A binder for this site has to grip strands and loops on which exposed backbone, polar side chains and hydrophobic patches lie side by side. Covering a hydrophobic patch is favorable, but any polar group stripped of water along the way needs a new hydrogen-bond partner. The target is an RNA-binding S4 domain protein from the Terrabacteria group, and the binder is a 118-residue nanobody.

Target sequence: MSQNLDNSSNRSFIKLDQFLKWQGLVQTGGEAKLRIKAGEILVNGEVETRRGRKLVSGDIVTVANLAYKVELN

Starting nanobody: EVQLVESGGGLVQPGRSLTLSCAASGFTVSTYLMGWYRQAPGKQRELVAAIKAGQTVYADSVKGRFTISRDNAKNSIYLQMNSLRPEDTALYYCARINSRRFGVDIVWGQGTQVTVSS

All structures and binding changes here are computed predictions, not measurements. Residues are numbered sequentially along each chain, not by an antibody scheme.

At the start, the nanobody's CDR3 loop meets the target's Gly39, Glu40, Leu42 and Asn65. CDR1 rests against Thr62 and Asn65, CDR2 reaches Ile60, Asn65, Ala67 and Lys69, and the framework contacts Gly45, Ile60 and Lys69. Every substitution is in the nanobody, and each mutant is compared with the working design, the best sequence so far.

## Mutant 1: V104A

V104A on the target: a large predicted impairment. Val104 in CDR3 packs against the target's Glu40 and Leu42 and shares a backbone hydrogen bond with Gly39. With alanine, the nanobody has no reliable placement. Alanine keeps the backbone groups but lacks two methyls, which points to lost packing as the cause.

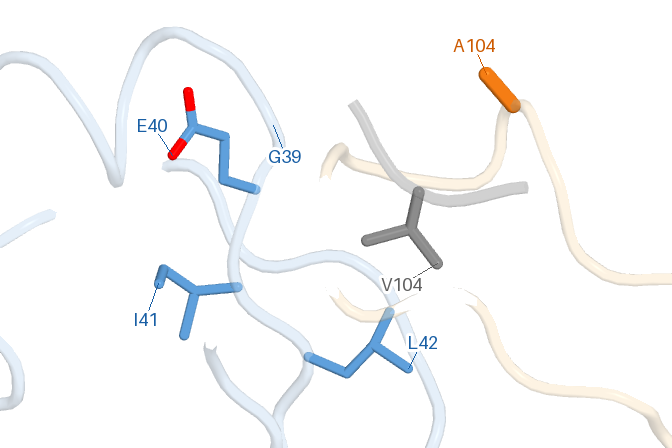
V104A laid onto the earlier pose near target Gly39 to Leu42, with the old side chain gray, the new one orange and target residues blue. The close-ups each come from a single predicted structure, whose polar contacts are dashed; some don't hold up in repeat predictions, and the text doesn't count them.

## Mutant 2: S99W

What S99W does, basically, is reduce predicted binding sharply. Ser99 in CDR3 hydrogen-bonds through its backbone to the target's Asn65. The mutant yields no trustworthy complex, perhaps because a bulky indole ring cannot fit where the chains approach so closely.

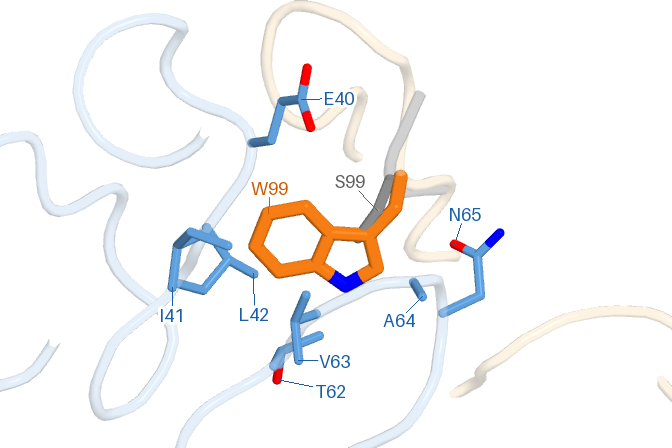
S99W laid onto the earlier pose, with target Glu40 to Leu42 and Thr62 to Asn65.

## Mutant 3: F102L

The F102L variant is predicted to bind the target far worse. Phe102 in CDR3 makes a backbone hydrogen bond to the target's Glu40, and with leucine the binding arrangement becomes uncertain. Leucine offers the same backbone groups, so that contact does not explain the loss.

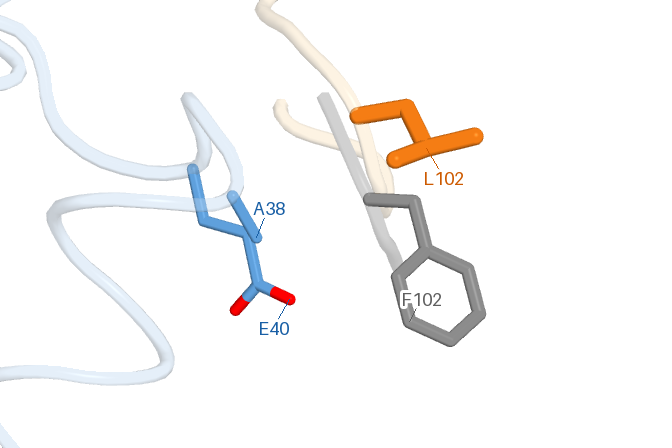
F102L laid onto the earlier pose, beside target Ala38 and Glu40.

## Mutant 4: A59L

A59L on the target: a predicted wash. Ala59 in CDR2 only grazes the target's Ile60, and leucine does no more. Added hydrophobic surface generally helps only when it gets buried. The starting sequence remains the working design.

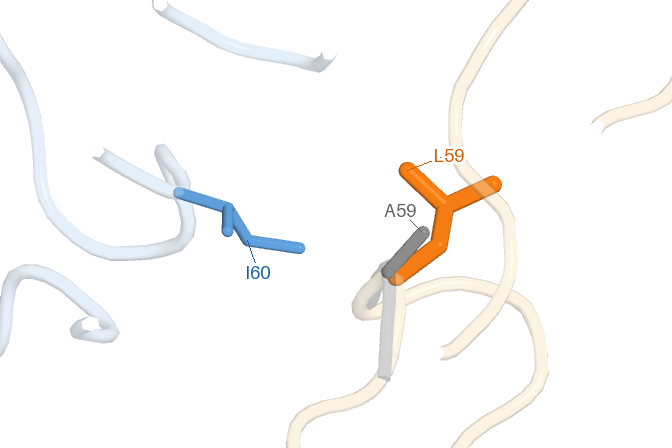
A59L beside target Ile60.

## Mutant 5: S99Y

What S99Y does is greatly weaken modelled binding. Where serine allows the backbone bond to the target's Asn65, tyrosine leaves no dependable pose. Tyrosine retains a hydroxyl, so the likelier trouble is the aromatic bulk it shares with tryptophan.

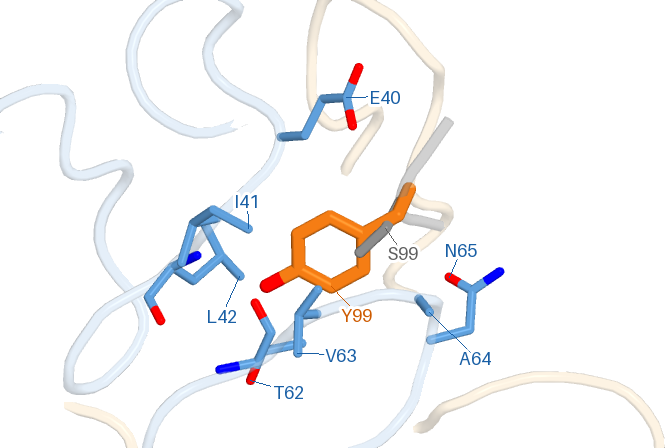
S99Y laid onto the earlier pose, with target Glu40 to Leu42 and Thr62 to Asn65.

## Mutant 6: S99T

The S99T variant is expected to bind better, and it becomes the working design. Thr99 keeps serine's backbone bond to the target's Asn65. It adds hydrogen bonds to the backbone of Ala64 and Asn65 and to the Asn65 side chain, and it packs against Thr62.

Threonine is serine with one extra methyl, which may both supply packing and hold the hydroxyl toward its partners without the crowding of a ring. The gain comes even though the nanobody's Val104 loses its backbone bond to the target's Gly39.

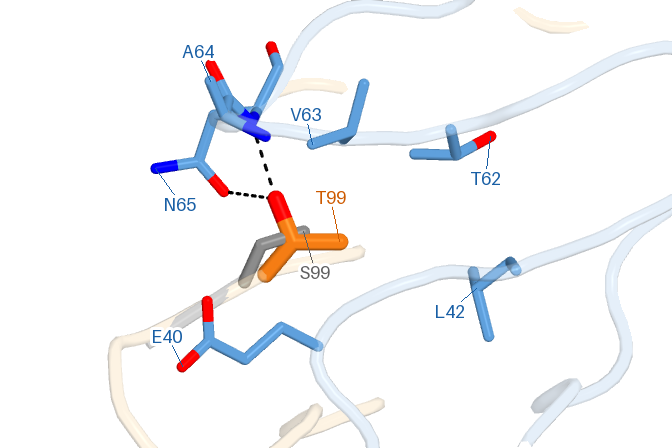
S99T with target Glu40, Leu42 and Thr62 to Asn65.

## Mutant 7: V104L

V104L on the target: a severe computed impairment. In the working design, Val104 nestles against the target's Glu40, Leu42 and Val47. The leucine mutant cannot be placed with confidence. Both residues are hydrophobic, so leucine's longer reach and different branching probably fit this patch poorly.

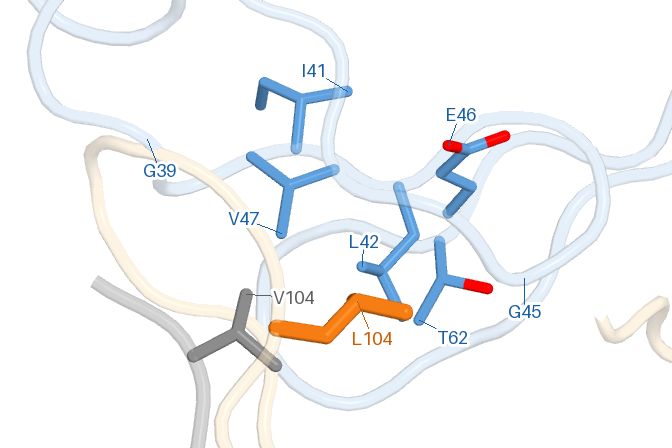
V104L laid onto the earlier pose, among target residues including Gly39, Leu42 and Val47.

## Mutant 8: V104A

What V104A does, now alongside Thr99, is again cut predicted binding sharply. Valine's packing against the target's Glu40, Leu42 and Val47 gives way to an unsettled complex. With both a smaller and a larger side chain faring badly, the position appears to need a close match in shape.

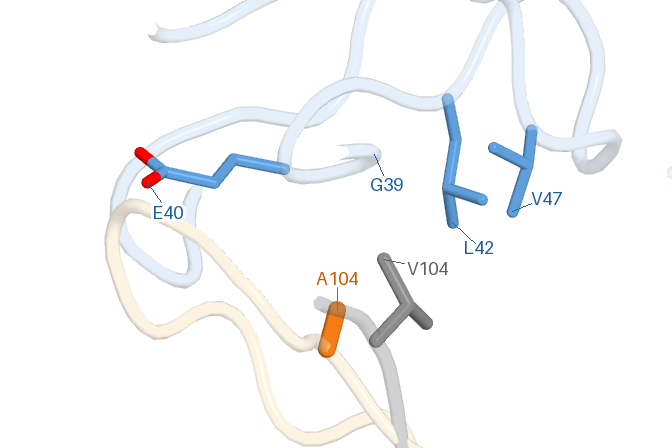
V104A laid onto the earlier pose, with target Gly39, Glu40, Leu42 and Val47.

## Mutant 9: F102G

The F102G variant binds better in the prediction, and the working design becomes S99T/F102G. With Thr99 present, Phe102 only brushes the target's Ala38 and Glu40. Gly102 restores the backbone hydrogen bond to Glu40, and the nanobody's Val104 regains its bond to the target's Gly39. Glycine can adopt backbone angles that other residues resist, which may let CDR3 settle against this target loop.

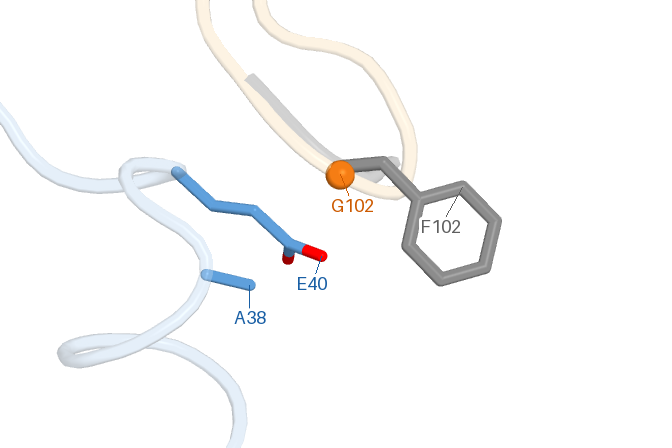
F102G beside target Ala38 and Glu40.

## Mutant 10: L33I

L33I on the target: a large predicted loss. Leu33 in CDR1 now lies against the target's Asn65 and Leu66, whereas isoleucine gives no convincing pose. The two are isomers, so shape is the likely issue: isoleucine branches one carbon nearer the backbone.

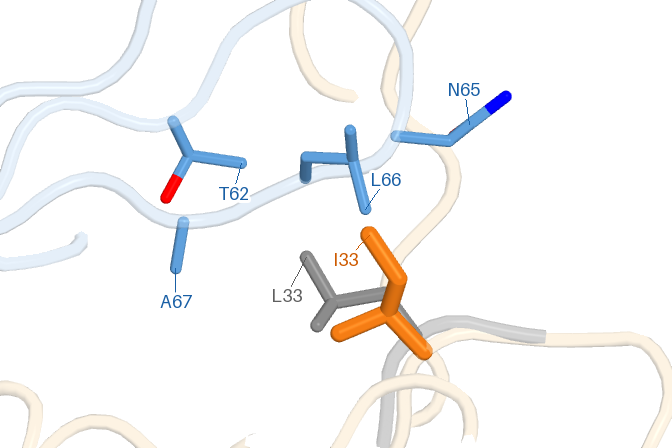
L33I laid onto the earlier pose, with target Thr62 and Asn65 to Ala67.

## Mutant 11: L33E

What L33E does, basically, is reduce expected binding a great deal. Leucine's packing against the target's Asn65 and Leu66 is gone, and the nanobody docks differently. Glu33 forms a salt bridge with the target's Arg35 but also sits near the negative Glu40. A salt bridge in another pose apparently does not repay the loss of the original fit.

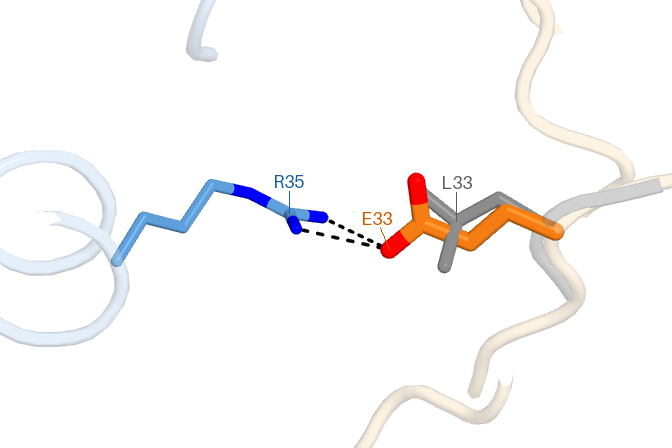
L33E with target Arg35, the old binder laid onto the new pose.

## Mutant 12: G102V

The G102V variant is modelled to bind far worse. Glycine's backbone bond to the target's Glu40 disappears, valine finds no lasting contact, and the nanobody shifts. Valine strongly restricts backbone angles, so the result fits the idea that this part of CDR3 benefits from glycine's freedom.

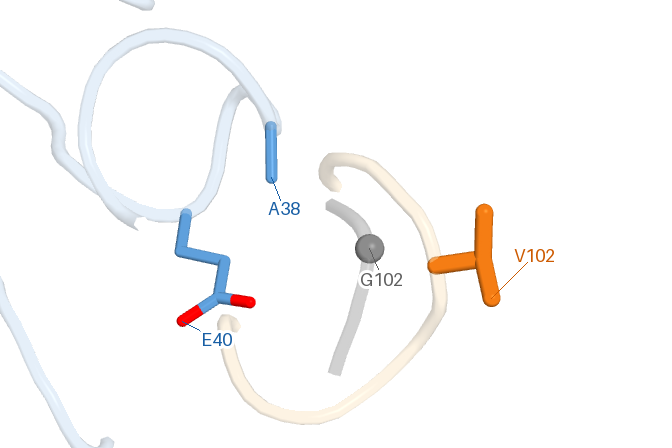
G102V beside target Ala38 and Glu40.

## Mutant 13: N98T

N98T on the target: a predicted improvement, making N98T/S99T/F102G the working design. At this CDR3 position, asparagine and threonine alike make only glancing contact with the target's Asn65. Elsewhere, the nanobody's Leu33 gains packing against the target's Ala67, while its Val104 again loses the bond to Gly39. The local contacts do not explain the gain, though a small adjustment of the loops might.

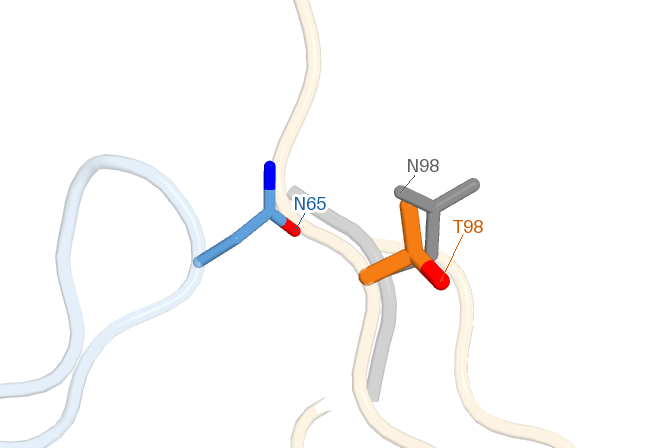
N98T beside target Asn65.

## Mutant 14: G102L

What G102L does is lower computed binding steeply. The backbone bond to the target's Glu40 is replaced by faint contact with Ala38 and Glu40, and the pose moves. Phenylalanine, valine and leucine all trail glycine here, suggesting that the path of the backbone matters more than side-chain packing.

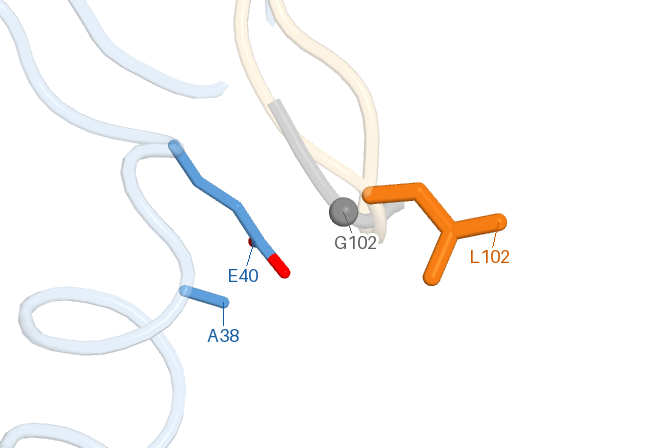
G102L beside target Ala38 and Glu40.

## Mutant 15: L33D

The L33D variant is predicted to bind much worse. Leu33 covers the target's Asn65, Leu66 and Ala67, and aspartate leaves the docking unresolved. As with glutamate, a carboxylate is probably costly to bury on a patch with no positive charge to meet it.

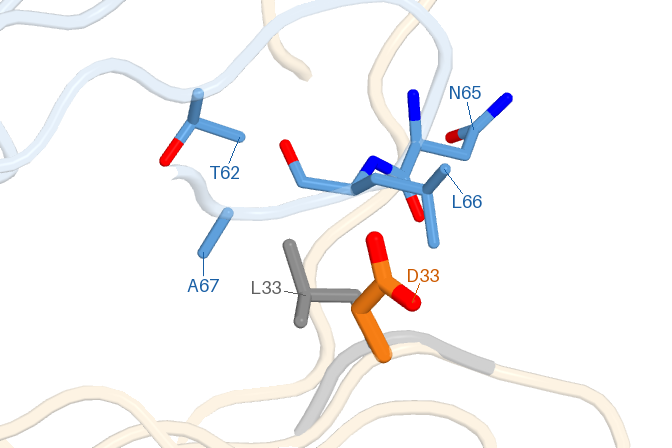
L33D laid onto the earlier pose, with target Thr62 and Asn65 to Ala67.

## Mutant 16: T56A

T56A on the target: a wash, by prediction. Neither threonine nor alanine at this CDR2 position touches the target consistently, so there seems little to gain or lose. The working design keeps Thr56.

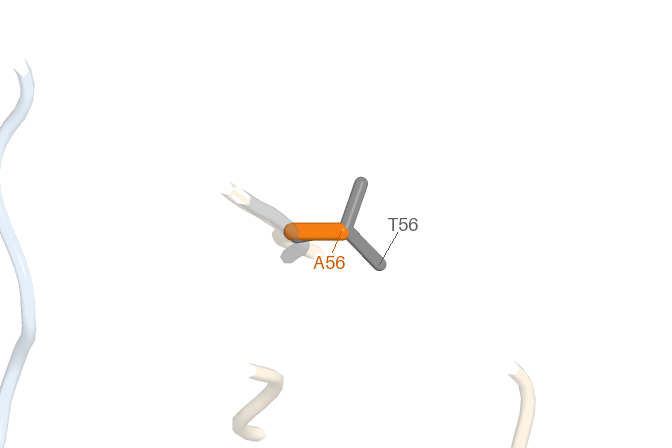
T56A, with no target residue close enough to be drawn.

## Mutant 17: R100H

What R100H does, basically, is leave predicted binding about as it was. Arg100 in CDR3 might look like a natural partner for the target's Glu40, but it only skims that residue, as does histidine. There is no salt bridge to lose, and the working design keeps arginine.

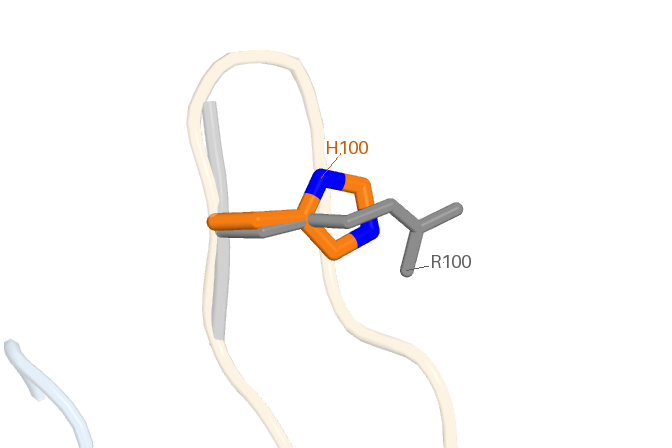
R100H, with no target residue near enough to be drawn.

## Mutant 18: K52Y

The K52Y variant is expected to bind worse and is not carried forward. Lys52 in CDR2 hydrogen-bonds to the backbone of the target's Asn65 and lies against Leu66. Tyr52 instead meets the target's Gly58 and Lys69 in a different pose. A rigid ring probably cannot copy the way lysine's flexible chain packs while delivering a hydrogen-bond donor.

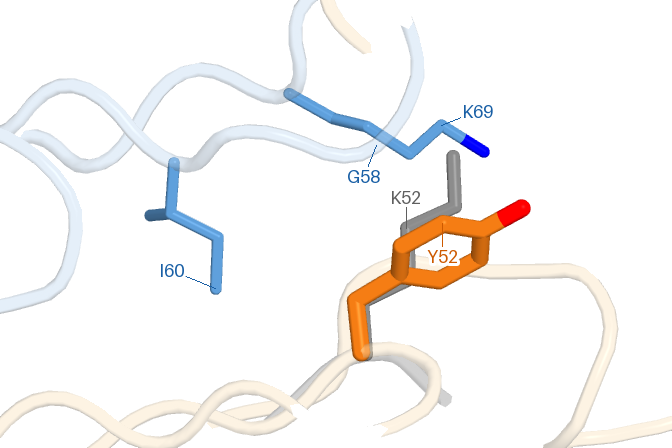
K52Y with target Gly58, Ile60 and Lys69, the old binder laid onto the new pose.

## The best design

The best design of the series is N98T/S99T/F102G, predicted to bind far better than the start. All three substitutions lie in CDR3.

Final nanobody: EVQLVESGGGLVQPGRSLTLSCAASGFTVSTYLMGWYRQAPGKQRELVAAIKAGQTVYADSVKGRFTISRDNAKNSIYLQMNSLRPEDTALYYCARITTRRGGVDIVWGQGTQVTVSS

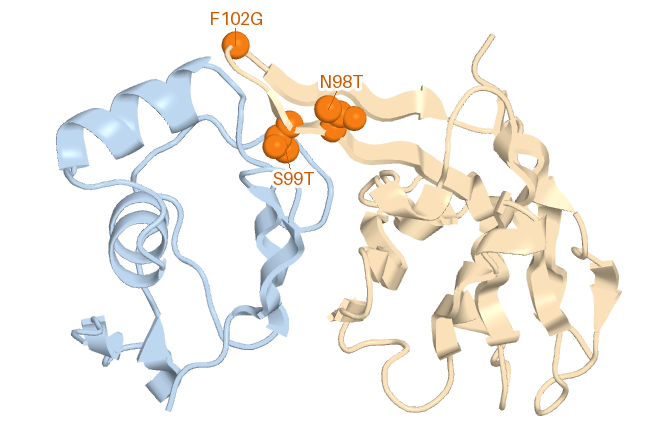
The whole final complex, with the target pale blue, the nanobody pale orange and the side chains that differ from the start as orange spheres.

## What this target wants from a binder

The predictions favor a binder that surrounds the target's Asn65 and its neighbors with closely fitting side chains. On the nanobody, position 99 does best with threonine, whose compact side chain brings a hydroxyl to the target's Ala64 and Asn65. Position 33 favors leucine for packing against Asn65 to Ala67, and position 52 favors lysine over tyrosine. Threonine at 98 also helps, apparently indirectly.

Along the target's Gly39 to Leu42, the predictions favor glycine at nanobody position 102, bonding through its backbone to Glu40, and valine at 104, packing against Glu40 and Leu42. The backbone bond to Gly39 seems dispensable, since the best design lacks it.

The remaining contacts come from positions that are never varied, so their preferences are untested. The nanobody's Tyr37 hydrogen-bonds to the target's Gly45, its Leu47 and Val57 cover the target's Ile60, and its Tyr58 backbone and Asp60 side chain engage the target's Lys69, despite the like charge of nanobody Lys63 nearby.

The predictions argue against aromatic bulk at 99, hydrophobic side chains in place of Gly102, a smaller or longer residue at 104, and negative charge or branching next to the backbone at 33. The substitutions tried at the peripheral positions 56, 59 and 100 make little difference. Where the nanobody packs closely, even swapping one hydrophobic residue for a similar one can carry a large predicted cost.